The binder covered a patch of helices and loops on a DsrE family protein from Bacillales, a surface that mixes hydrophobic side chains with polar and charged ones. It was a helical minibinder of 72 residues. All structures and effects on binding described here were computed rather than measured, and the predictions may be mistaken.

Target sequence: MNTKFLIIVHASDTEGAKAAHALLYAKELNEAGIEVKIMFDGAGVKSLAGFITNTERPTHNLYLQLKEQGIIIGVCEYCTTAMGVADPVLQSGIMALNEVNGHPSIAEYVKQGFTPIIM

Starting binder: NELIERFKEILREARKYPKEERRKIVKRAQKEMQKDMRKDPDLKSIEGREEYQRAVSRLVEEAFKEIKARKA

Folding the sequences together gives this model.
Amino acid sequence: MNTKFLIIVHASDTEGAKAAHALLYAKELNEAGIEVKIMFDGAGVKSLAGFITNTERPTHNLYLQLKEQGIIIGVCEYCTTAMGVADPVLQSGIMALNEVNGHPSIAEYVKQGFTPIIM
Amino acid sequence: NELIERFKEILREARKYPKEERRKIVKRAQKEMQKDMRKDPDLKSIEGREEYQRAVSRLVEEAFKEIKARKA
């Protein structure tokens, strides 16, 4: 029986170590052959914006790796607007999720066997 | 997938426009793509979102880049 994980990043850019560890956990799980996806929600959308825009930081390269592998599958649409980061998110190509009143569906992943990890 | 290929075409065409117009074009196209993906039997799934992200993430970034090449 294979366990699948959905990392939901709420850690903001003021919690940079926690947010960076969300990327590290996803990398480690993926390399171990464990299915993992990441979405950004709440104040975590600001951490995503930082990963996108701070191109000289190691977290930028890790973000690019995970994105190109298809592990980063979305970001809360409502939250990117509310937190003022819609423009960098638009430029990144990451899908804005709005299935539940402008917010991402979590039930969709749970029905498919994903266990949420809230960070 | 036909939706992904149409989106790629829009992104390539958008590069011909100034930055502000390019943003509007890409924003409108992403909203429309997201709406269409929900209805597409292959792309509405988690796997379809993964396929989308693999296929277009770099191209969207390139559509917003200035003339200079992106740093490695």

Each round applied one change to the baseline, the best binder up to that point, and only improvements were carried forward.

Round 1 tested E61S in binder helix 3, where the glutamate formed a salt bridge with target K67 and rested against S92. Predicted binding was reduced. Serine only grazed target K67, Q91 and S92, probably because it lacked the reach and charge to pair with the lysine.

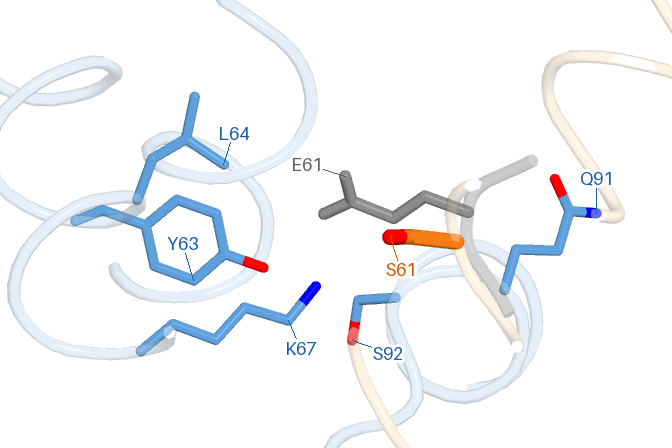
E61S near target K67, Q91 and S92, with the old side chain in gray, the new one in orange and target residues in blue. Only one of the repeated predictions is pictured each time, with dashes for its possible hydrogen bonds; only those that persist from model to model count as bonds in the text.

Round 2 made R58F at a helix 3 position with no lasting target contact. The variant came out behind in the prediction. It could not be placed reliably on the target, and the contacts did not explain why.

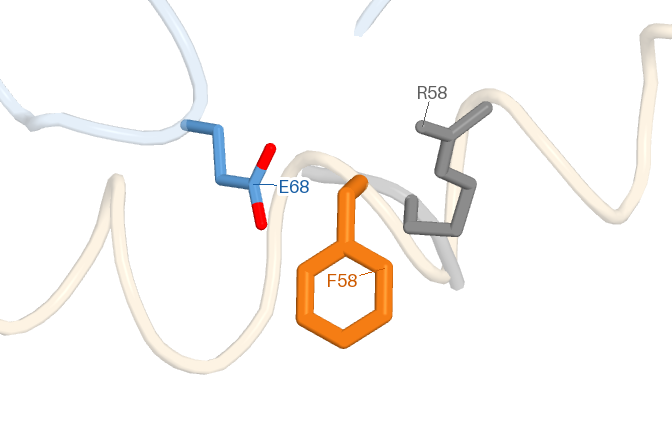
R58F beside target E68.

In round 3, R49Q replaced a helix 3 arginine that formed salt bridges with target E99 and E108 and a hydrogen bond with Y109. Predicted binding was essentially unchanged, and the baseline kept R49. Glutamine only brushed target I73 and L97. Either the salt bridges contributed little, or new contacts elsewhere, such as binder S57 against target E68, offset their loss.

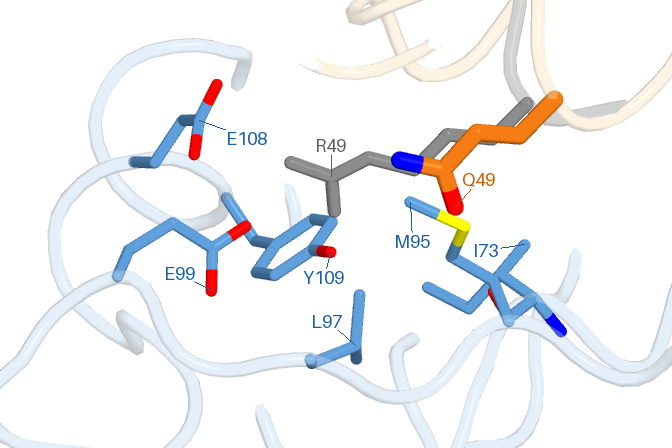
R49Q among target I73, L97, E99, E108 and Y109.

Round 4 introduced I46M in helix 3, where isoleucine lay against target K37, Y109, Q112 and F114. The predicted effect was negative. Methionine kept all of these except K37. Its flexible chain may have fitted this partly aromatic patch less firmly than a stiffer side chain.

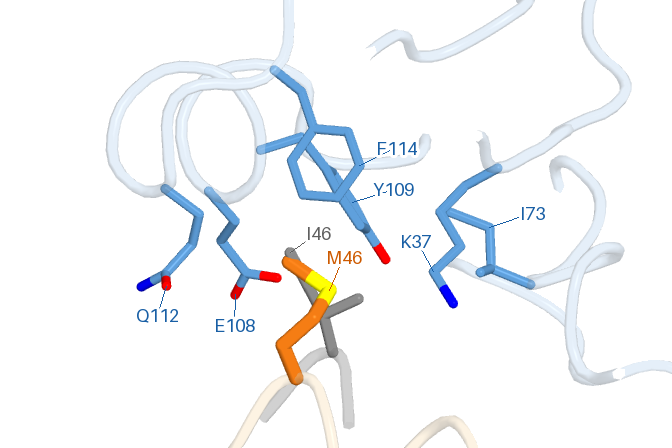
I46M with target K37, Y109, Q112 and F114.

Round 5 moved to helix 2 with M37E, replacing a methionine that touched target M95. The variant was inferior by the score, and its position on the target was uncertain. A charged carboxylate was probably a poor partner for the hydrophobic M95 side chain.

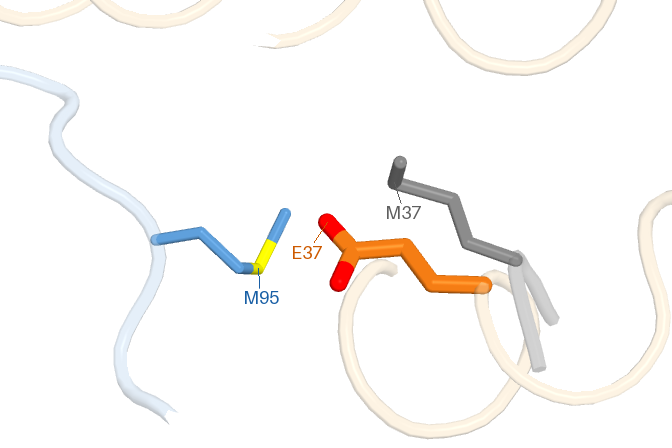
M37E near target M95, with the variant overlaid on the earlier design's pose.

Round 6 tried K27Y, at a helix 2 lysine that leaned on target L90. Predicted binding was reduced. No dependable model of the complex emerged, so it is only a guess that the ring fitted less well than the slender lysine chain.

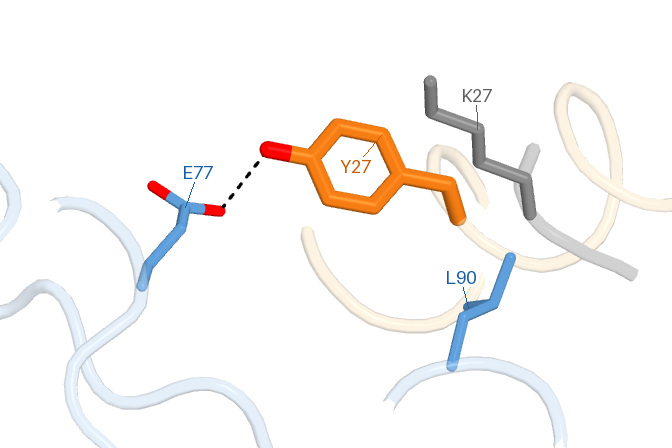
K27Y near target E77 and L90.

In round 7, R38Y replaced the helix 2 arginine that hydrogen-bonded to target N98. The change came out behind in the prediction. The binder had no well-defined placement, perhaps because a rigid tyrosine could not reproduce the arginine's polar contact with that loop.

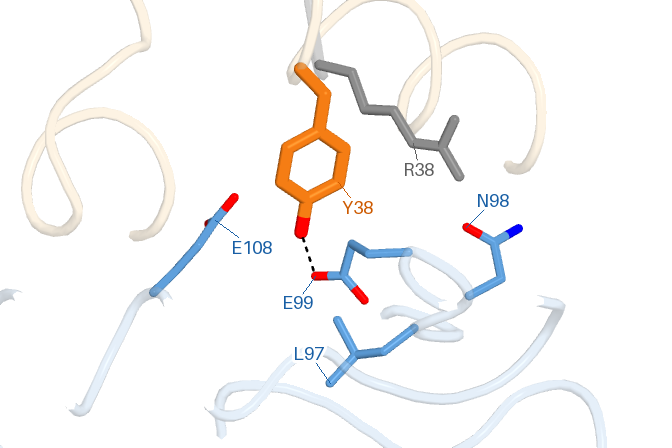
R38Y with target L97, N98, E99 and E108.

Round 8 applied R49E to the arginine that engaged target E99, E108 and Y109. The predicted effect was negative, and the binding geometry was left unresolved. Since neutral glutamine had been tolerated, repulsion from the target's glutamates was a likelier cause than the missing salt bridges alone.

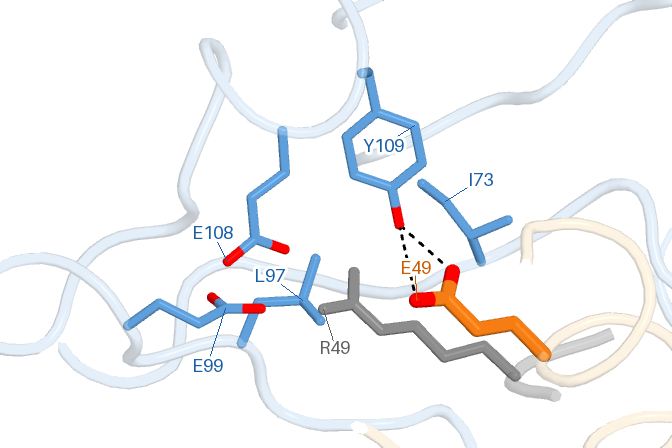
R49E near target E99, E108 and Y109.

Round 9 tested I46F, at the isoleucine touching target K37, Y109, Q112 and F114. Predicted binding was improved, and this design became the baseline. Phenylalanine sat against target E108, Y109, Q112 and F114, where its flat ring plausibly suited the aromatic neighbours. Elsewhere, binder R23 gained a hydrogen bond to target Q91 and binder V60 reached target L90, while binder K27 and Y52 lost their packing.

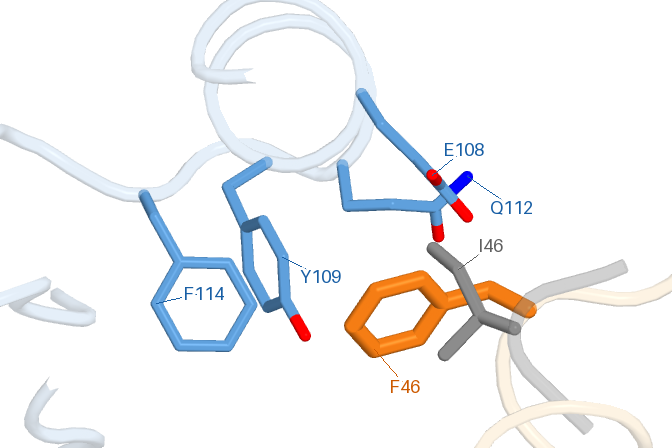
I46F with target E108, Y109, Q112 and F114, the old binder overlaid on the new pose.

Round 10 made Q34I in helix 2, where glutamine lay against target M95 and hydrogen-bonded to the backbone of A96. By the score, it was inferior to the baseline. Isoleucine still touched M95, but its side chain cannot form hydrogen bonds, which probably accounted for the difference.

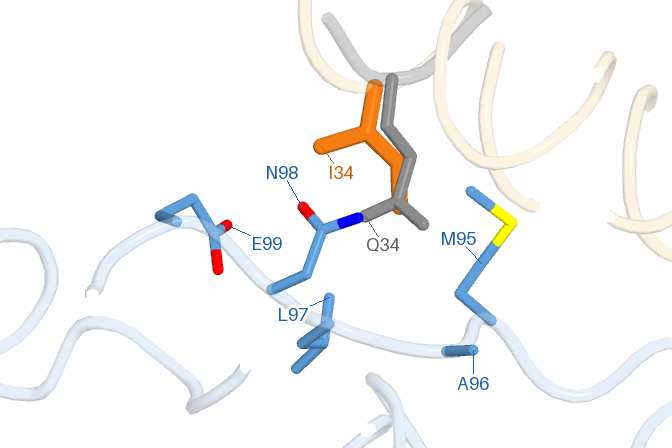
Q34I beside target M95, A96 and L97.

In round 11, E61A replaced the glutamate that paired with target K67 and touched S92. Predicted binding was greatly reduced. Alanine made only glancing contact with target Q91, and binder R23 lost its salt bridge to target D87 along with its links to L90 and Q91. Together with the serine result, this suggested that a long acidic side chain helped anchor the binder here.

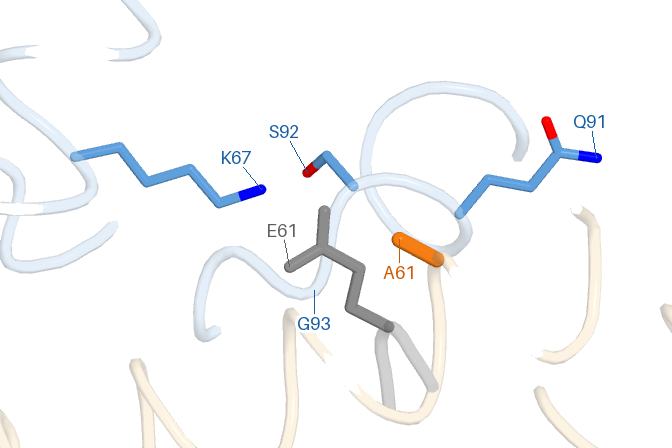
E61A with target K67, Q91, S92 and G93.

Round 12 introduced Q30M at a helix 2 glutamine that rested on target M95 in the baseline. The variant came out behind in the prediction. The binder shifted, and methionine met target L90 and G93 instead. Binder K27 took over the salt bridge to target D87 from binder R23, which also lost L90. The new contacts apparently did not make up for those displaced.

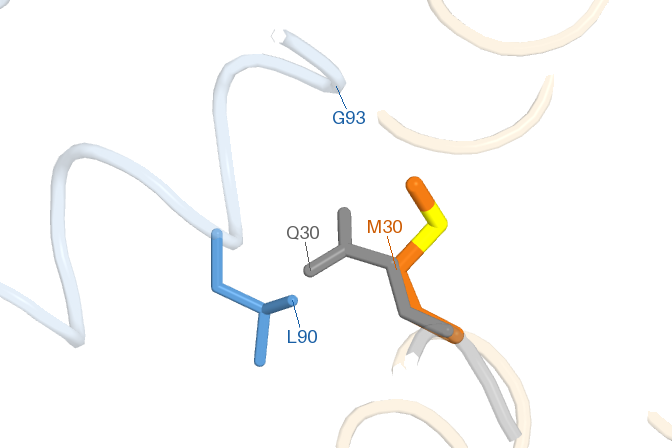
Q30M near target L90 and G93, with the old binder overlaid on the new pose.

Round 13 tried F46W, at the phenylalanine lying against target E108, Y109, Q112 and F114. The predicted effect was strongly negative. No trustworthy arrangement of the complex was found, and tryptophan may simply have been too bulky for a site that accepted phenylalanine.

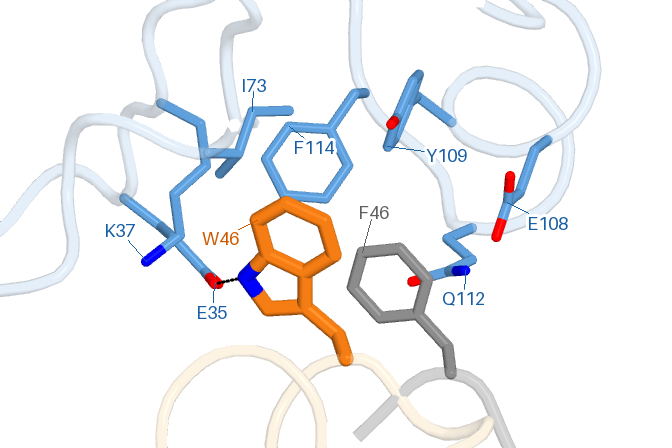
F46W among target K37, E108, Y109, Q112 and F114.

In round 14, K19T replaced a helix 2 lysine that only skimmed target Q91. Predicted binding was reduced. Threonine made no persistent contact, the binder moved, and its R23 lost the packing with target L90 and the hydrogen bond to Q91. The effect may have been indirect, since beta-branched threonine is less at home in a helix than lysine.

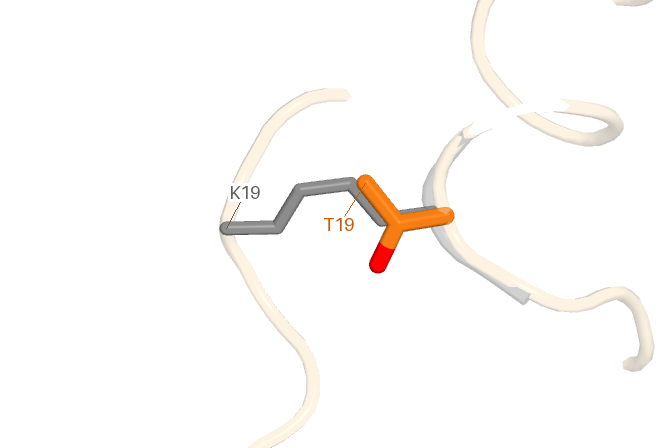
K19T with the old binder overlaid on the new pose and no target residue near enough to draw.

Round 15 tested Q53K in helix 3, where the baseline's glutamine touched target M95. The variant came out far ahead in the prediction, making I46F+Q53K the baseline. Lysine kept the M95 contact and added a salt bridge to target E99, probably serving the hydrophobic residue with its carbon chain and the acidic one with its charged tip. Nearby, binder E50 traded its salt bridge with target K37 for a hydrogen bond to Y109, and binder R49 lost its bridge to target E108.

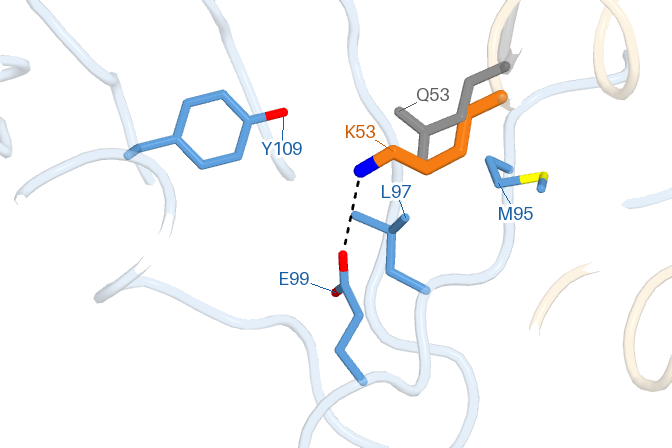
Q53K with target M95, L97, E99 and Y109.

Round 16 made F64I, at a helix 3 phenylalanine that covered target L90 and Q91. The result was far inferior by the score. Isoleucine touched the same residues, but binder R23 lost its hold on target D87 and L90. The larger ring may have supported the packing that kept this arginine in place.

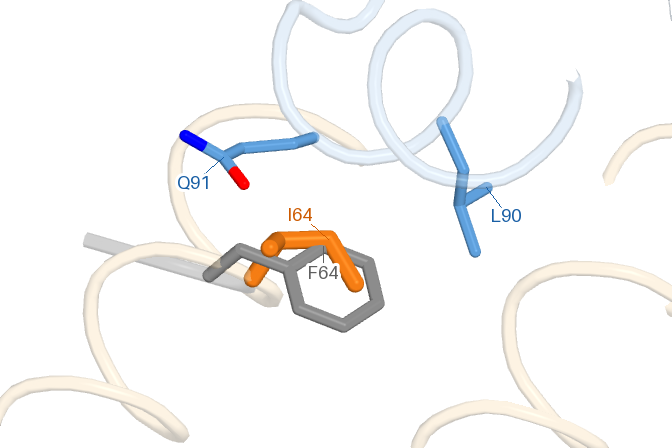
F64I beside target L90 and Q91.

Round 17 applied Q30F to the glutamine resting on target M95. Predicted binding was sharply reduced. Phenylalanine spread across target L90, G93, I94 and M95, and binder K27 paired with target D87, while binder R23 lost both D87 and L90. As with methionine, a larger hydrophobic residue here seemed to gain its contacts at the arginine's expense.

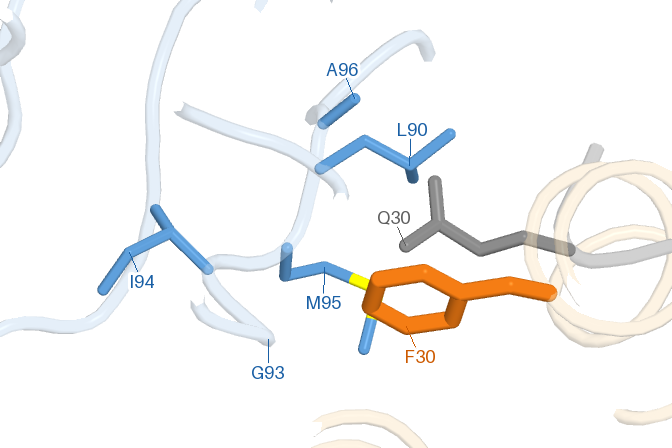
Q30F among target L90, G93, I94 and M95.

The best design overall was I46F+Q53K, which came out far ahead of the starting binder in the prediction and had a confidently modelled interface.

Final binder: NELIERFKEILREARKYPKEERRKIVKRAQKEMQKDMRKDPDLKSFEGREEYKRAVSRLVEEAFKEIKARKA

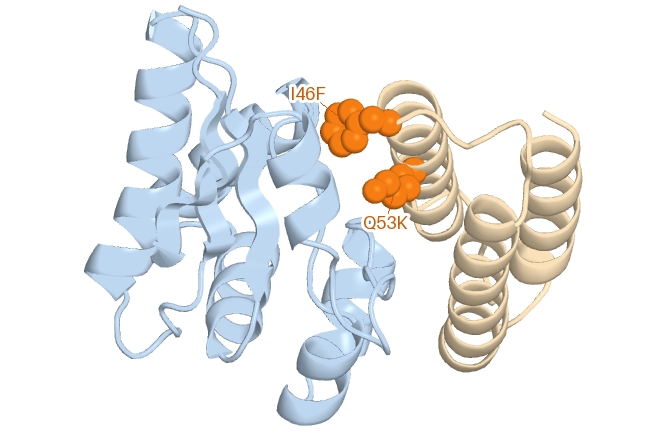
The whole final complex, with the target in pale blue, the binder in pale orange and the side chains changed by I46F+Q53K as orange spheres.

For this target, the predictions favored a binder that laid helices 2 and 3 over target L90 and M95 and matched the charges around them. The gains came from phenylalanine at binder position 46, against target Y109 and F114, and lysine at position 53, spanning target M95 and E99. The predictions also favored keeping binder E61 for target K67, the aromatic binder F64 for target L90 and Q91, and the hydrogen-bonding binder Q34 and R38 for the target's A96 backbone and N98. Binder R23 was never changed, but its contacts around target D87 and L90 weakened in several lower-ranked variants, so it appeared worth preserving.

On the binder, the predictions disfavored methionine or tryptophan at position 46, short neutral side chains at 61, and glutamate at 37 or 49, although 49 tolerated glutamine. K19T, K27Y and R58F were also disfavored, for less clear reasons. Position 30 did better with glutamine than with large hydrophobic residues, even when those touched more of the target.